Student: What is the target, and where does the binder sit?

Tutor: It is HigA, an addiction module antidote protein from Pseudomonadota. The site is a largely hydrophobic surface of helices and adjoining loops, with acidic residues alongside.

Student: Here is the target: MKNLEALHPGMVLKTMFLEPLKLSVYRVAKDIHVPQTRLSQIIAGERAITPDTALRLSKYFGLEEIFWLELQAVYDLAKQKALMKEELDAIQPFQPKNL

And the starting nanobody: QVQLAESGGGLVQAGGSLRLSCAASGRGFSIIAEGWFRQAPGKERDFVAGIIVSGGTTYYADSVKGRFTITRDNYKNTLYLQMDSLKPEDTAVYYCKGLVLNYDDLPLVFVWGQGTLVTVSS

Tutor: Numbering is sequential along each chain, with no antibody scheme. Swapped residues belong to the binder, and the partners they touch to the target. Every structure and effect on binding here comes from computation, not experiment.

Student: The first design has G55Q, L101F and L106G. Leu101 rests on Val74, while Gly55 grazes Glu64 and Leu106 grazes Val74, Leu77 and Ala78. What does this do to the complex's strength?

Tutor: It is predicted to weaken it greatly. No reliable binding arrangement emerges, so contacts cannot explain why. The start remains our baseline.

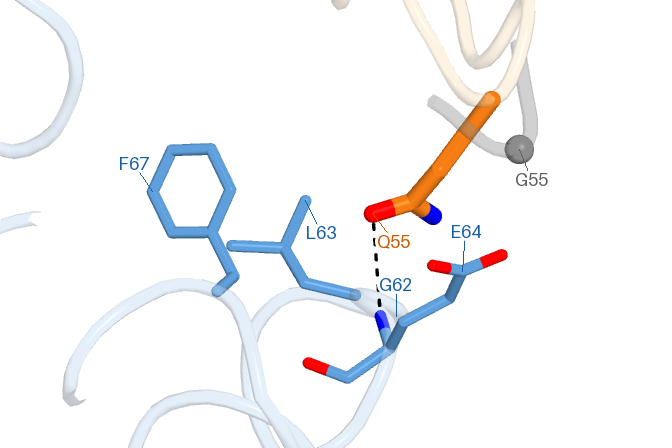
G55Q near target Gly62, Leu63, Glu64 and Phe67, with the old side chain gray, the new one orange and target residues blue. The close-ups each come from a single predicted structure, whose polar contacts are dashed; the description keeps to bonds found in a majority of the models.

Student: Take I32K, L108F and V109Y. Ile32 in CDR1 contacts Phe67; in CDR3, Leu108 contacts Leu7 and Leu71, and Val109 skims Leu7. How would you classify the effect on binding?

Tutor: Increased, by prediction, making this the baseline. Lys32 forms a salt bridge with Glu70, and Phe108 adds His8, Pro9, Val12 and Val74 to leucine's partners. Tyr109 stays peripheral. Charge pairing and broader hydrophobic contact may both help.

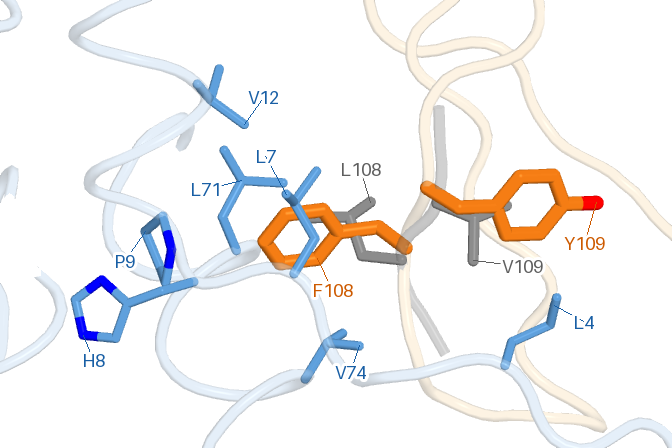
L108F and V109Y near target Leu7, Val12, Leu71 and Val74.

Student: K32I and F108L undo that bridge and ring, alongside F110D, where Phe110 covers Leu7, Val12 and Met16. Is binding preserved, improved or reduced?

Tutor: Sharply reduced in the prediction. Ile32 meets Leu71, Leu108 covers less surface despite a backbone hydrogen bond to Leu7, and Asp110 hardly reaches the target. The combined losses probably explain it.

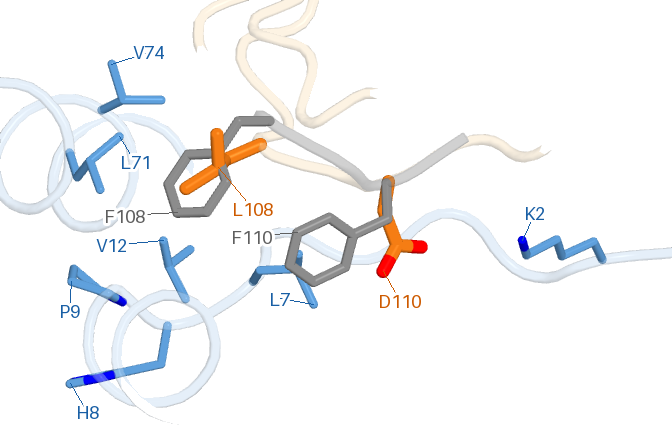
F108L and F110D near target Leu7, Val12 and Leu71.

Student: Consider Y59F, L99V and L106F. Tyr59 in CDR2 touches Leu21 and hydrogen-bonds to Met16's backbone, Leu99 in CDR3 contacts Val12, Met16 and Leu71, and Leu106 is marginal. Should we expect improvement?

Tutor: No, expect a large decline. Phe59 lacks the hydrogen bond and Val99 misses Leu71, though Phe106 finds Leu4 and Glu5. Shortening position 99 may loosen the packing.

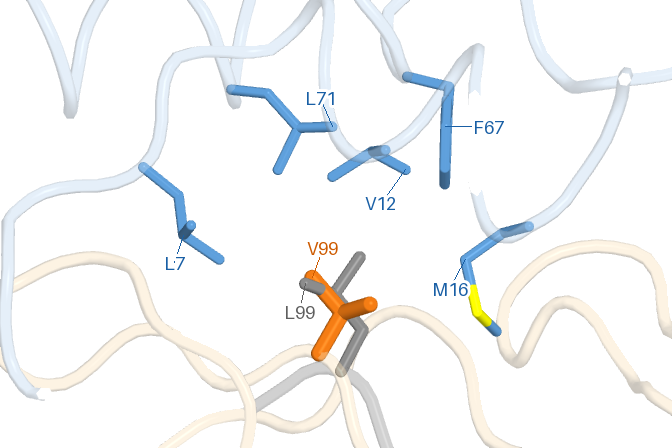
L99V near target Val12, Met16 and Leu71.

Student: What do A33S, Y59D and F108E do to the complex? Ala33 touches Met16, Tyr59 meets Met16 and Leu21, and Phe108 spans Leu7 to Val74.

Tutor: They weaken it greatly in the model, leaving no trustworthy placement. Putting acids against hydrophobic surface is a plausible cause.

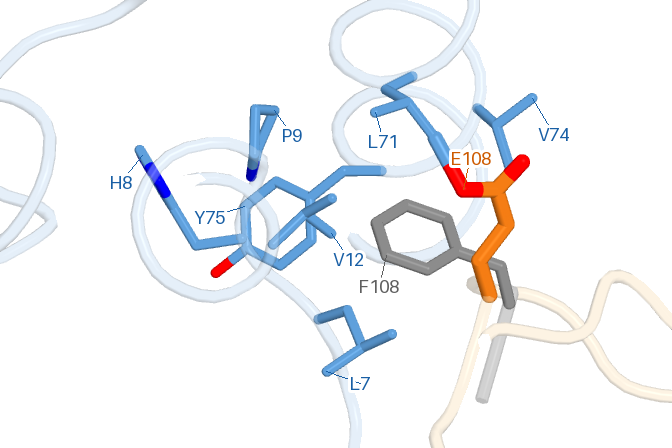
F108E near target Leu7, Val12, Leu71 and Val74.

Student: Classify I52V, S54D and L99R. Ile52 contacts Phe17, Leu63 and Phe67, Ser54 hydrogen-bonds to Glu64, and Leu99 lies against Val12, Met16 and Leu71.

Tutor: Predicted binding is greatly decreased, and the arrangement is uncertain. Asp54 might repel Glu64, and Arg99 might bury a charge.

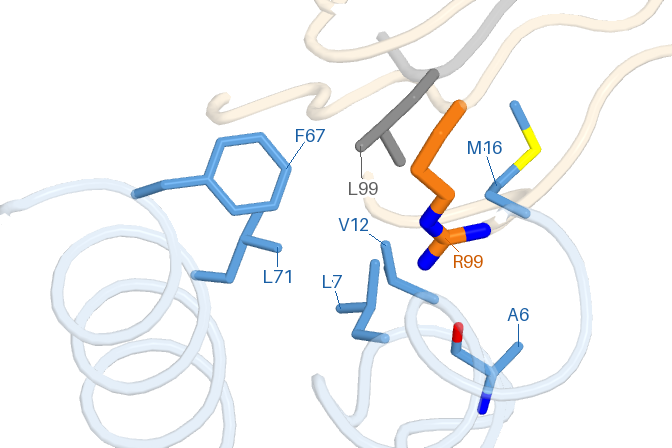
L99R near target Val12, Met16 and Leu71.

Student: How does binding fare with G55Y, T57Y and F108I? Gly55 lies beside Glu64, Thr57 hydrogen-bonds to Gly62's backbone, and Phe108 covers the patch around Leu7 and Leu71.

Tutor: The model has it much reduced. Tyr55 meets Glu64, Tyr57 bonds to Phe61's backbone instead, and Ile108 misses His8, Pro9 and Val12. Losing the ring or enlarging position 57 could be responsible.

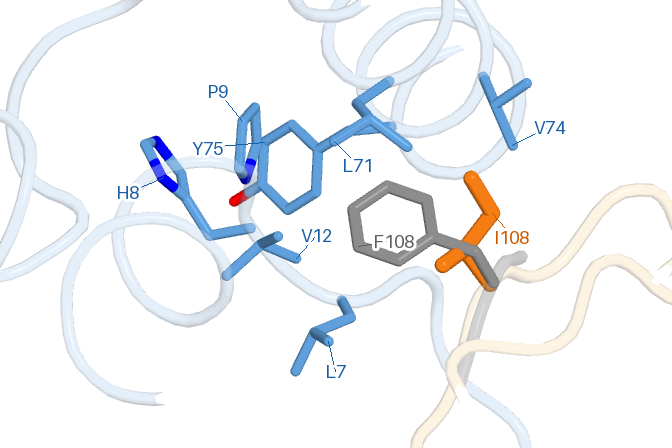
F108I near target Leu7, His8, Pro9, Val12 and Leu71.

Student: Should G55Y with Y59N and P107D improve the binder? Gly55 skims Glu64, Tyr59 meets Met16 and Leu21, and Pro107 brushes Leu4, Ala6 and Val74.

Tutor: No, expect no meaningful change, so the baseline stays. Tyr55 lies along Gly62, Leu63 and Glu64, Asn59 keeps Leu21, and Asp107 is marginal. These positions seem tolerant, though gains and losses could cancel.

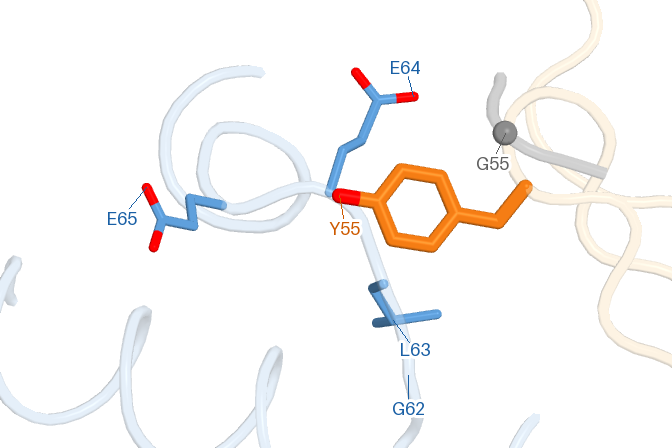
G55Y near target Gly62, Leu63 and Glu64.

Student: What does A33K alone do to the complex? Ala33 sits against Met16.

Tutor: It is predicted to weaken it. Lys33 reaches Met16 and Phe17, and binder Tyr59 switches its hydrogen bond to Phe61's backbone. A long, charged side chain probably suits this nonpolar spot poorly.

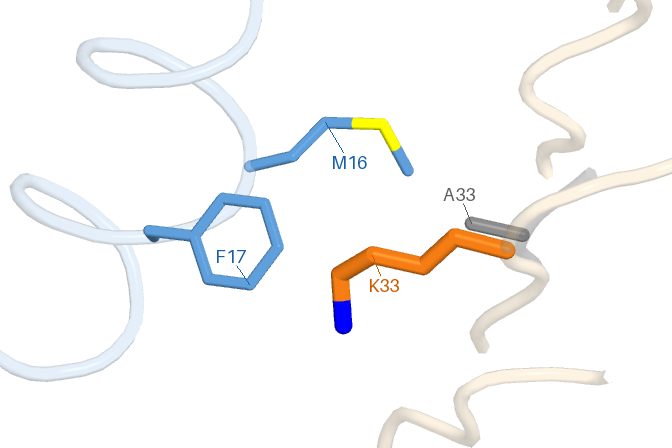
A33K near target Met16 and Phe17.

Student: Classify P107V, where proline only brushes Leu4, Ala6 and Val74.

Tutor: Predicted binding is increased, and this becomes the baseline. Val107 itself merely grazes Val74, but binder Leu106 now packs there. Phe108 trades His8 and Pro9 for Glu70, and Tyr59 bonds to Phe61's backbone. Removing proline's constraint may let CDR3 settle better.

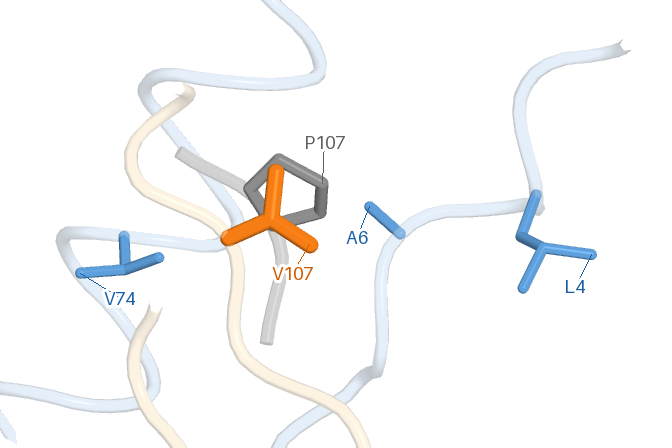
P107V near target Leu4, Ala6 and Val74.

Student: Is binding preserved, improved or reduced with A33G, V107Y and F108D? Ala33 now skims Met16, Val107 skims Val74, and Phe108 contacts Leu7, Glu70, Leu71 and Val74.

Tutor: Greatly reduced, by prediction. Gly33 stays marginal and Tyr107 gains Leu4, Glu5 and Ala6, but Asp108 keeps only Val74. Exchanging a well-packed ring for an acid is the likeliest cost.

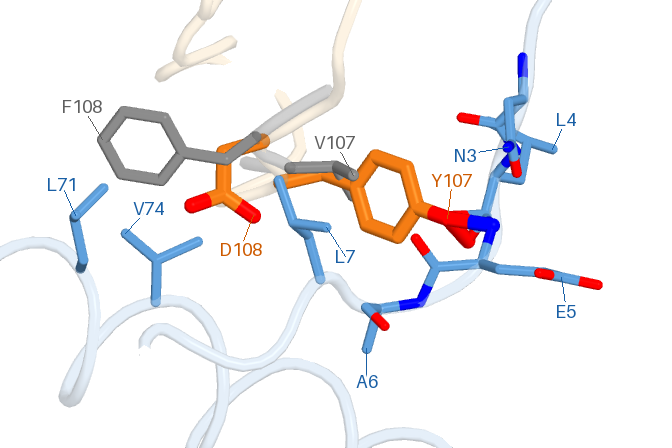
F108D and V107Y near target Leu4, Leu7, Leu71 and Val74.

Student: Should I52W improve things? Ile52 rests on Phe17 and Leu63.

Tutor: No, expect a decline. Trp52 has the same partners, while binder Tyr59 loses Phe17. The extra bulk may crowd its neighbor.

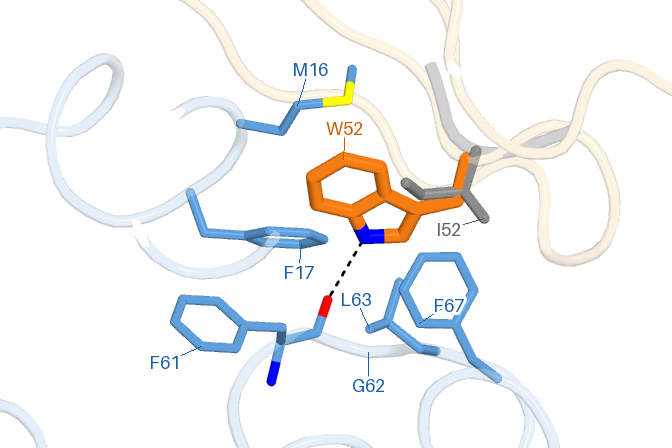
I52W near target Phe17 and Leu63.

Student: What does L99T do to the complex, given leucine's contacts with Val12, Met16 and Leu71?

Tutor: It is predicted to weaken it greatly. Thr99 scarcely reaches them, and a new hydrogen bond from binder Lys97 to target Thr15 does not compensate. This lone swap suggests the position needs leucine's hydrophobic reach.

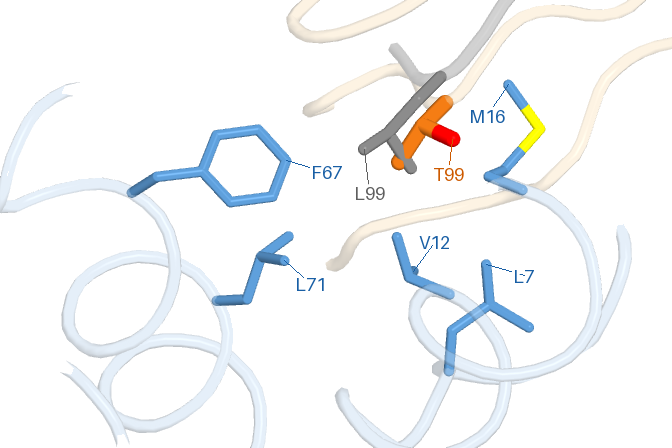
L99T near target Val12, Met16 and Leu71.

Student: Classify Y59A, D105E and F110E. Tyr59 meets Phe17, Leu21 and Phe61, Asp105 grazes Lys81, and Phe110 covers Leu7, Met11, Val12 and Met16.

Tutor: Essentially unchanged in the model, so the baseline holds. Ala59 and Glu105 make little or no contact, but Glu110 hydrogen-bonds to Thr15 and keeps Met16. New contacts from binder framework residues Phe37, Phe47 and Lys97 may offset the lost rings.

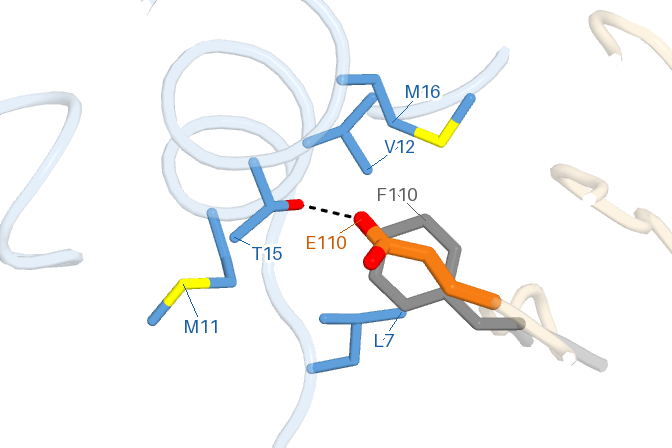
F110E near target Val12, Thr15 and Met16.

Student: How does binding fare with G55E, Y59S and F108L? Gly55 borders Glu64, Tyr59 meets Phe17, Leu21 and Phe61, and Phe108 contacts Leu7, Glu70, Leu71 and Val74.

Tutor: Predicted binding is much reduced. Glu55 bonds to Glu64's backbone but brings like charges together, and binder Ser54 and Thr57 lose their hydrogen bonds. Ser59 hardly touches, and Leu108 keeps only Leu7 and Leu71. Repulsion and thinner packing probably add up.

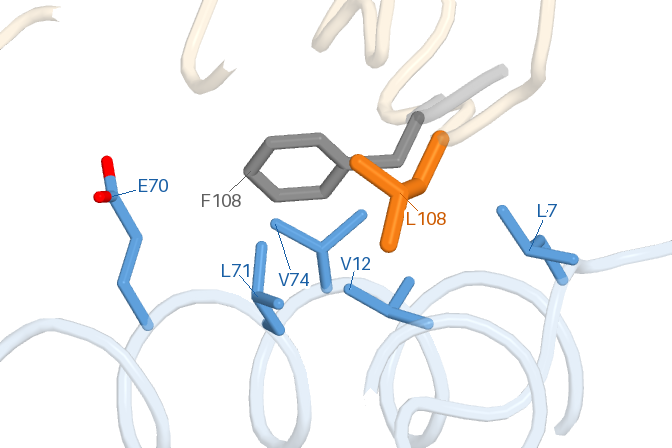
F108L near target Leu7, Glu70, Leu71 and Val74.

Student: Should we expect improvement from S30R, G55N and N102D? Ser30 and Asn102 have no lasting contacts, and Gly55 skims Glu64.

Tutor: Yes, improvement is expected, and this is the new baseline. Arg30 forms a salt bridge with Glu70, Asn55 bonds to Gly62's backbone, and Asp102 stays uninvolved. Binder Lys32 also gains Phe67 and Leu71. The added polar pairing plausibly helps, though no swap is isolated.

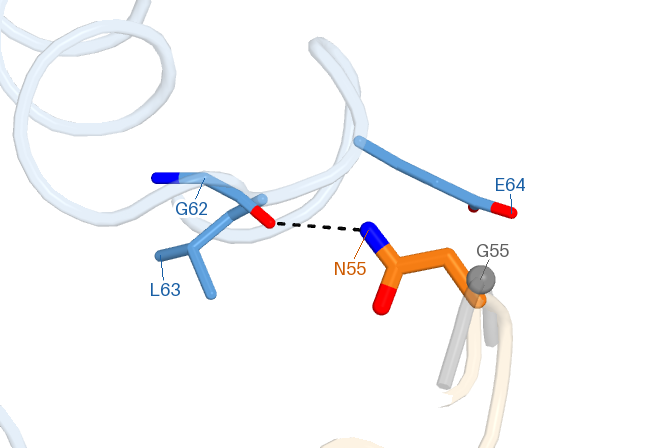
G55N near target Gly62, Leu63 and Glu64.

Student: What do R30N, V107T and F110Y do to the complex? Arg30 pairs with Glu70, Val107 brushes Leu4 and Val74, and Phe110 covers Leu7, Met11, Val12 and Met16.

Tutor: Nothing notable is predicted, so we keep the baseline. Asn30 loses the bridge and Thr107 stays marginal. Tyr110's hydrogen bond to Thr15 and a bridge from binder Lys32 to target Glu64 may compensate.

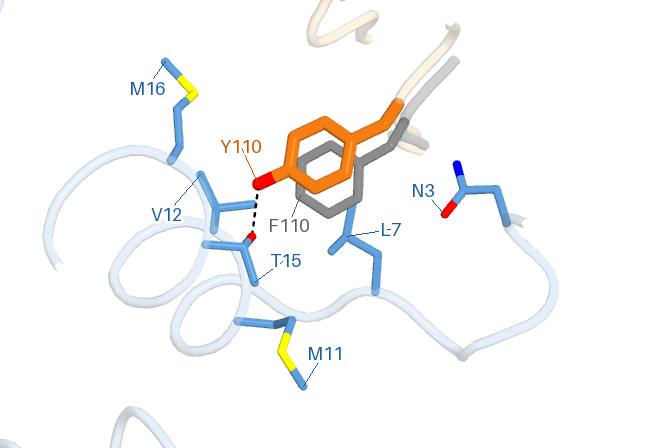
F110Y near target Leu7, Thr15 and Met16.

Student: Classify L106T, where leucine only grazes Val74 and Leu77.

Tutor: Unchanged, by prediction. Thr106 remains at the fringe, where side-chain identity seems to matter less.

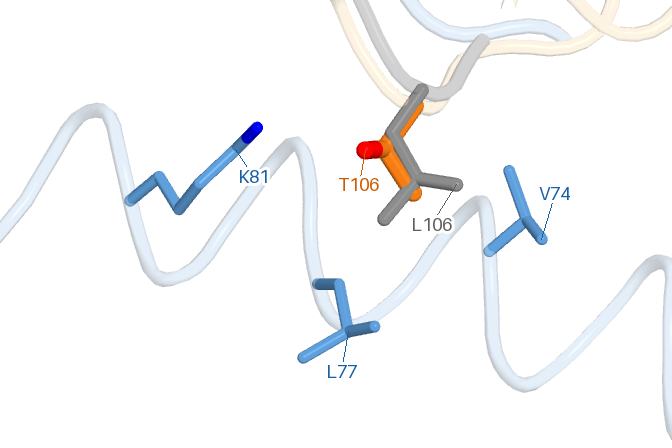
L106T near target Val74, Leu77 and Lys81.

Student: Which design is best overall?

Tutor: The baseline carrying S30R, I32K, G55N, N102D, P107V, L108F and V109Y. It is predicted to bind far better than the start, with a confidently modelled interface: QVQLAESGGGLVQAGGSLRLSCAASGRGFRIKAEGWFRQAPGKERDFVAGIIVSNGTTYYADSVKGRFTITRDNYKNTLYLQMDSLKPEDTAVYYCKGLVLDYDDLVFYFVWGQGTLVTVSS

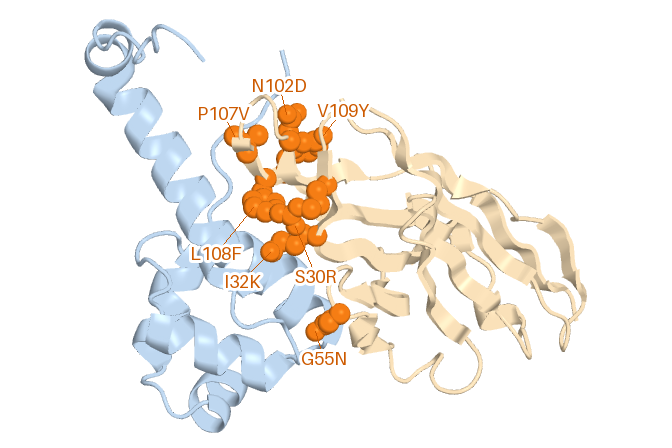
The whole final complex, target pale blue and binder pale orange, with side chains that differ from the start as orange spheres.

Student: What does this target want from a binder?

Tutor: The predictions favor a hydrophobic center: binder Leu99 against Val12 and Met16, Phe108 against Leu7, Leu71 and Val74, and Ile52 against Phe17, Leu63 and Phe67. Around it, they favor positive side chains at 30 and 32 facing Glu70, neutral hydrogen bonders at 54, 55 and 57 along the Gly62 to Glu64 loop, and valine over proline at 107. Positions 59, 106 and 110 are more forgiving.

They disfavor shortening Leu99, tryptophan at 52 and lysine at 33. Designs that replace Phe108 or put acids beside Glu64 also fare badly, though those swaps always come with others.